# Side-chain swaps in a nanobody against VSAL_I2591

The target is UPF0231 protein VSAL_I2591 from Aliivibrio salmonicida.

Target sequence: MDYEFKKNTLDGTYHANFSMGHEAMGRWLVEDVAKDTELLAELYKQIAAVKNTQDEWKLSGKVMTLVLTDQEVIVQENALFENSEEEFEEDIHIYDDECISVCGLEDFETMLQSWEAFIRRF

Starting nanobody, numbered sequentially along the chain: EVQLVESGGGLVQAGGSLRLSCAASGFTSRIYVAGWYRQAPGKQRVVVASIDALDNTKYPDSVKGRFTISRDNAKNTVYLQMNSLKPEDTAVYYCAKLALWDRSNIHWGQGTQVTVSS

Co-folded model of the target and the binder:
Amino acid sequence: MDYEFKKNTLDGTYHANFSMGHEAMGRWLVEDVAKDTELLAELYKQIAAVKNTQDEWKLSGKVMTLVLTDQEVIVQENALFENSEEEFEEDIHIYDDECISVCGLEDFETMLQSWEAFIRRF
Amino acid sequence: EVQLVESGGGLVQAGGSLRLSCAASGFTSRIYVAGWYRQAPGKQRVVVASIDALDNTKYPDSVKGRFTISRDNAKNTVYLQMNSLKPEDTAVYYCAKLALWDRSNIHWGQGTQVTVSS
Repeated sequence: MDYEFKKNTLDGTYHANFSMGHEAMGRWLVEDVAKDTELLAELYKQIAAVKNTQDEWKLSGKVMTLVLTDQEVIVQENALFENSEEEFEEDIHIYDDECISVCGLEDFETMLQSWEAFIRRF
Repeated sequence: EVQLVESGGGLVQAGGSLRLSCAASGFTSRIYVAGWYRQAPGKQRVVVASIDALDNTKYPDSVKGRFTISRDNAKNTVYLQMNSLKPEDTAVYYCAKLALWDRSNIHWGQGTQVTVSS
């Protein structure tokens, strides 16, 4: 998972460009995490809590849901099942790649640290 | 090696119930989609239940309200509860699992026969 962070100096908005298959992670990061330092602190706490356990931690946002496990992290759009009813009877592996992003827990933690360092510059 | 093993199939009278189990070995991802398919003789294999990584479930209208997919990740097992069974539910039932980080590689069980007599 590769990413690049930018700030639009004209309107002050943040943008994240993620490698193919991880666009949902970028949208979640910019829209749901943004500059919320309390959420960042909670995310680091929960990352530490799931390590070397069979536990999971879930954060349901308005548009997207994050799930942490000790090895894997998913971000998924909440409306995925609303749109997939028309496609249900064809196959279980028909998922929109733009709606789901999966990465390793360590890569997720590193990405959060990079995002935090980036937003601190501004 | 990933193996999925279905159990719980058999012969049942119409209106009866069965619970299918799908035990996985060698499947280590906890972020996956799972589903139950069925194939009647001479027909295409069709999905009858799915569950995503967030525990959202989907069913076709033909089984909605009668079938329930669930899972127990501690046992690495996926279930299908089938209630109010009808003769048209007679088929070989297959489970499938798909790790979301490796979506090109669907794992299938061998199938279990469900026969519903009138």

All structures and binding effects described here are predicted rather than measured.

1. The first round tries N56I+W101R. Binder N56 (CDR2) rests on target F81, while W101 (CDR3) only grazes target E72 and V102. The pair appears to leave predicted binding unchanged, so the starting design remains the reference. I56 keeps the F81 contact and R101 forms a salt bridge with E72, but lost hydrogen bonds to target K58 and Q76 may offset that gain.

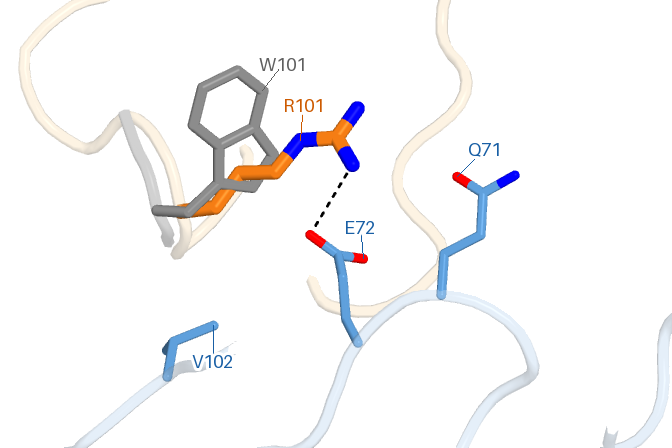
W101R near target Q71, E72 and V102, with the old side chain gray, the new one orange and target residues blue. In every panel, a dashed line is a polar contact in that particular model; some don't hold up in repeat predictions, and the text doesn't count them.

2. S50M replaces a CDR2 serine that scarcely reaches target F88 and I92. Modelling places it level with the reference, and it is not kept. Methionine extends to target F81, E87 and I92, but binder V33 loses target Y95, so the added packing may amount to a trade.

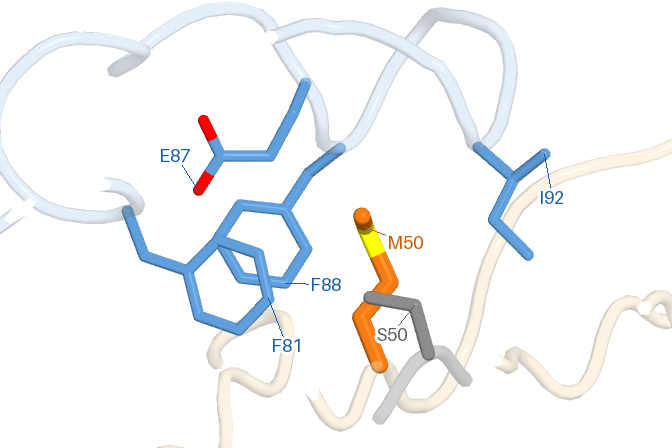
S50M beside target F81, E87, F88 and I92.

3. V33I enlarges a CDR1 residue lying against target I92 and Y95. The prediction is a binder on par with the reference, and valine stays. Isoleucine touches the same two residues, suggesting that its extra carbon finds little to do.

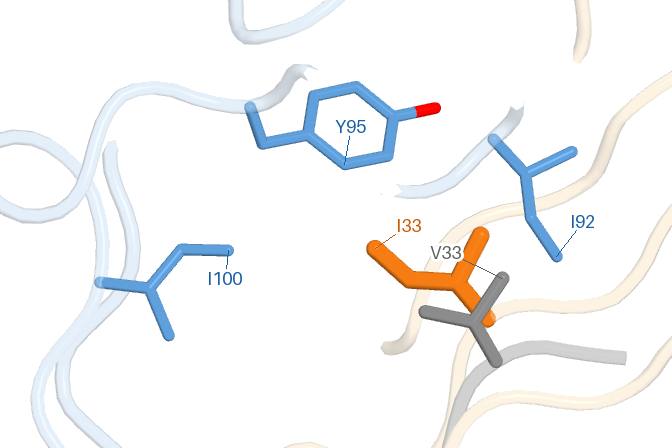
V33I with target I92, Y95 and I100.

4. S50M+W101R combines swaps at two marginal contacts, S50 near target F88 and I92, and W101 near target E72 and V102. Relative to the reference, the pair makes a slightly better predicted binder and is carried forward. M50 settles against target F81, F88 and I92, while R101 pairs with the negative charge of E72. Two small gains may be adding up, since neither swap was enough in its earlier round.

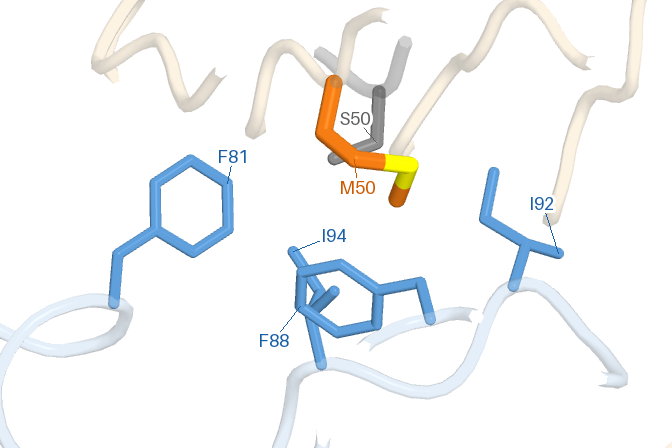
S50M among target F81, F88, I92 and I94.

5. S104K lengthens a CDR3 residue that has no lasting target contact. Predicted binding is preserved in the mutant, and the reference stands. Lysine also finds no steady partner, which probably explains the lack of effect.

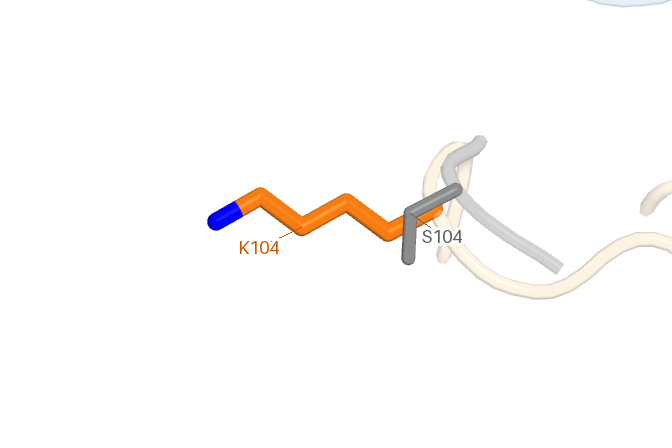
S104K, with no target residue close enough to draw.

6. R30K+L98Q alters CDR1 and CDR3. R30 hydrogen-bonds to the backbone of target Q54 and, through its own backbone, to target E72, while L98 leans on target I92. The computed call on binding is unfavorable, and both swaps are dropped. K30 touches Q54 but makes neither hydrogen bond, and Q98 keeps I92. The missing bonds may be responsible, though this round alone cannot separate the swaps.

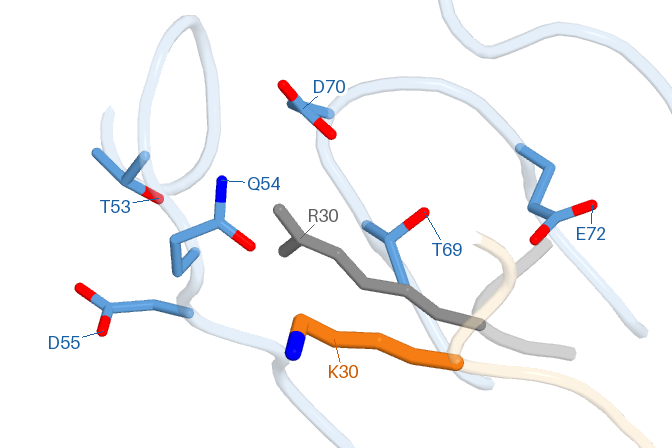
R30K near target Q54, D55, T69 and E72.

7. L98I reshapes the CDR3 side chain resting on target I92. It appears to have no effect on predicted binding and is set aside. Isoleucine meets target I94 instead, and binder V33 and I106 also leave I92, so the contacts seem rearranged without net benefit.

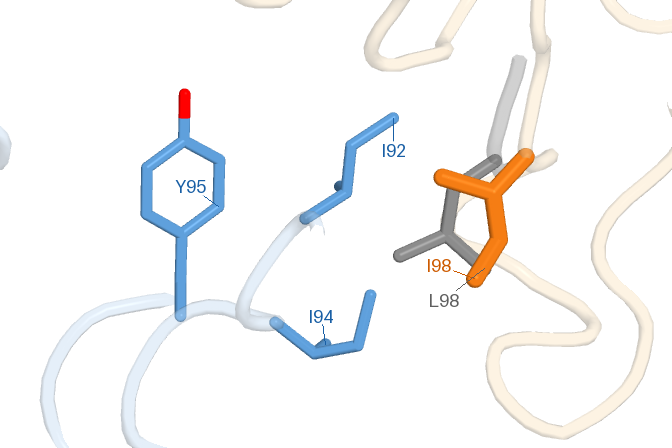
L98I with target I92, I94 and Y95.

8. L98Q alone puts a polar side chain at the same contact with target I92. Its predicted binding is level with the reference, which is retained. Glutamine keeps I92 and hydrogen-bonds to target H93 and Y95, perhaps just repaying the cost of shedding water from its amide. This points to R30K as the likelier liability in round 6.

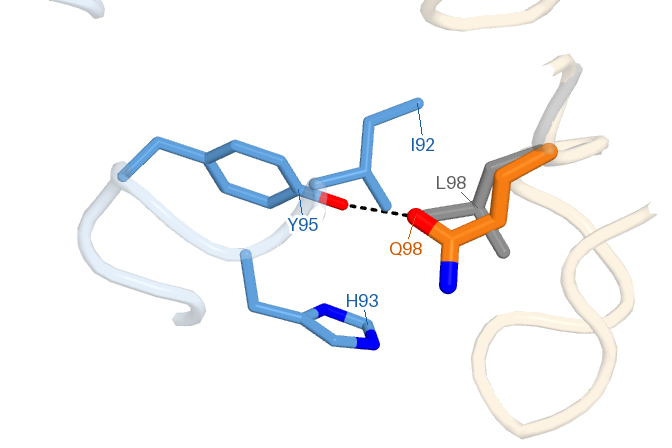
L98Q beside target I92, H93 and Y95.

9. L54F places a ring where a CDR2 leucine lies on target strand residues T65 and Q76. The variant is expected to bind on par with the reference and is not adopted. Phenylalanine also covers target V67 and I74, but binder D52 loses its hydrogen bond to Q76 and its contact with target F81, plausibly cancelling the gain.

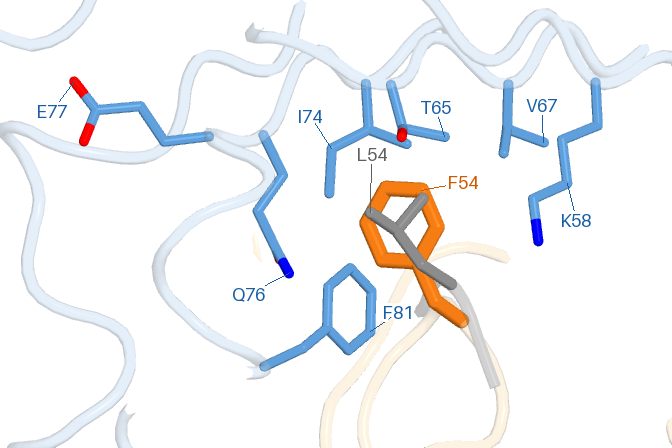
L54F near target T65, V67, I74 and Q76.

10. L54I tries a beta-branched side chain over the same target pair, T65 and Q76. The swap makes a better predicted binder, which becomes the reference. I54 keeps both contacts, and its backbone hydrogen-bonds to target K58. Isoleucine may suit this strand surface because it fits without disturbing binder D52, as phenylalanine does.

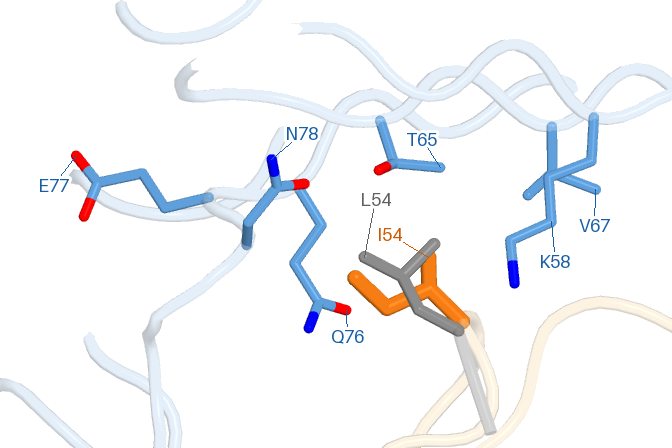
L54I near target K58, T65, V67 and Q76.

11. I31G+L98I+L100F changes three hydrophobic contacts. I31 (CDR1) covers target V67, T69, E72 and I74; in CDR3, L98 meets target I92 and H93, and L100 meets target I100. Predicted binding is enhanced in the mutant, and all three swaps are kept. G31 and I98 only brush the target, while F100 stays on I100. Binder R30 gains a salt bridge with target E56 and contact with I74, possibly because glycine frees room next door, but no single swap can be credited.

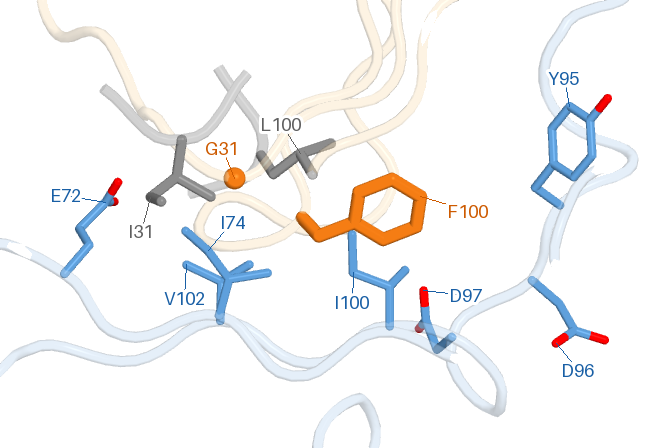
I31G+L100F with target E72, I74, Y95, I100 and V102.

12. F100L+I106V trims two CDR3 residues that touch target I100 and I92, respectively. The computed call on binding is neutral, leaving the reference in place. L100 reaches target Y95, I100 and V102, and V106 retains I92. The ring at binder position 100 therefore seems dispensable, unless the two swaps offset each other.

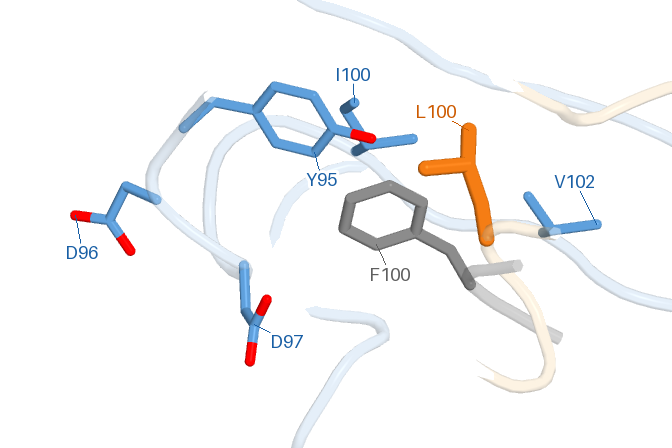
F100L among target Y95, D96, D97, I100 and V102.

13. S104K is tried on the current reference, where the serine still lacks a steady target contact. The swap appears to improve predicted binding and is carried forward. Lysine now hydrogen-bonds to the backbone of target H93 and Y95, where carbonyl oxygens suit its charged amine. The swaps adopted since round 5 may have positioned CDR3 to bring these partners within reach.

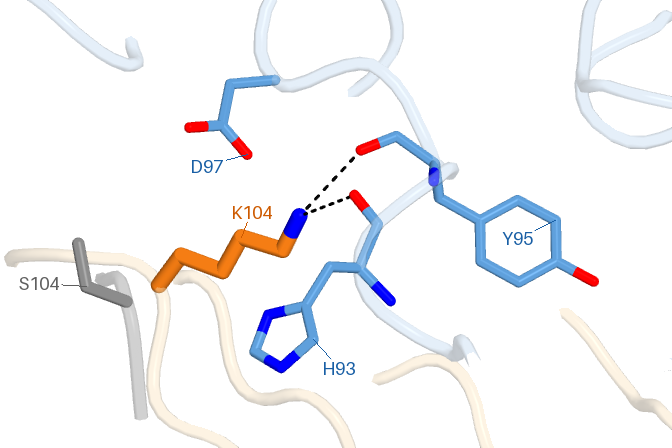
S104K with target H93, Y95 and D97.

14. G31I+M50S+F100L restores three starting residues. The G31 backbone hydrogen-bonds to target E72, M50 lies against target F81 and Y95, and F100 against target I100 and V102. Modelling places the variant far below the reference, and it is discarded. The binder shifts on the target: I31 again covers V67, T69, E72 and I74, S50 meets only F88, and L100 only I100. Binder R30 also loses its salt bridge with target E56. Since F100L is tolerated in round 12, positions 31 and 50 are the likelier causes, though neither is isolated.

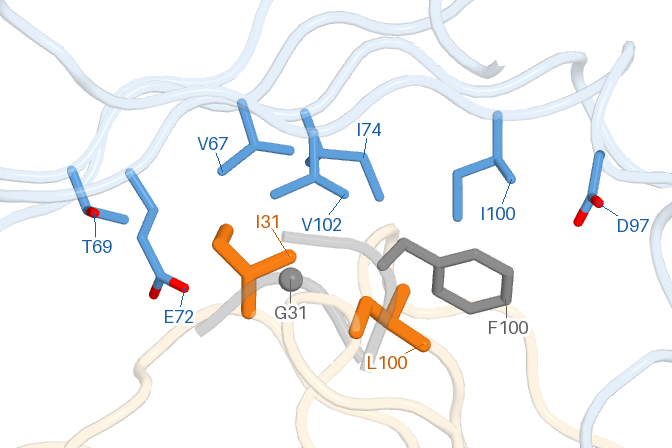
G31I+F100L near target V67, T69, E72, I74, I100 and V102.

The best design is the reference from round 13, I31G+S50M+L54I+L98I+L100F+W101R+S104K. It is predicted to bind far better than the start, with a confidently modelled interface.

Final sequence: EVQLVESGGGLVQAGGSLRLSCAASGFTSRGYVAGWYRQAPGKQRVVVAMIDAIDNTKYPDSVKGRFTISRDNAKNTVYLQMNSLKPEDTAVYYCAKIAFRDRKNIHWGQGTQVTVSS

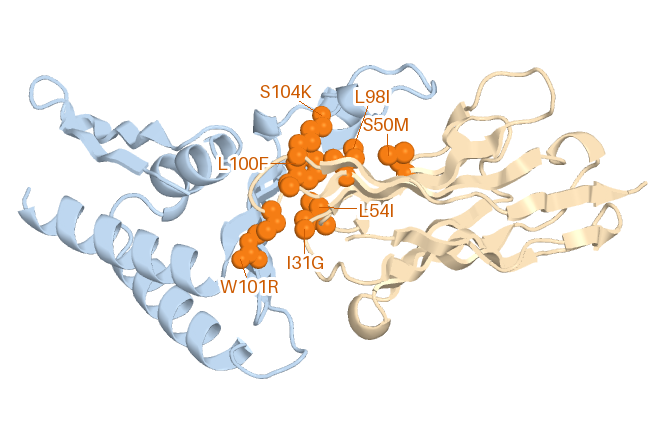
The final complex, with the target pale blue, the binder pale orange and side chains that differ from the start as orange spheres.

Against this target, the predictions favor hydrophobic packing combined with well-placed positive charges. They favor methionine at binder position 50 against target F81 and Y95, and isoleucine at 54 on target T65 and Q76, with binder D52 still hydrogen-bonded to Q76. Framework residues Y37, V47 and P60 extend the packing to target I92 and F88. For the charges, they favor arginine at 30 facing target E56, arginine at 101 facing target E72, and lysine at 104, provided it can reach the target backbone at H93 and Y95. Glycine at 31 belongs to the favored combination but is never tested alone.

Binder positions 33, 98 and 100 look more permissive, accepting valine or isoleucine at 33, leucine, isoleucine or glutamine at 98, and leucine or phenylalanine at 100. The predictions argue against lysine at 30, tested only alongside L98Q, and against restoring isoleucine at 31, serine at 50 and leucine at 100 together. Added bulk that gains contacts at a neighbor's expense, as phenylalanine does at 54, brings no predicted benefit.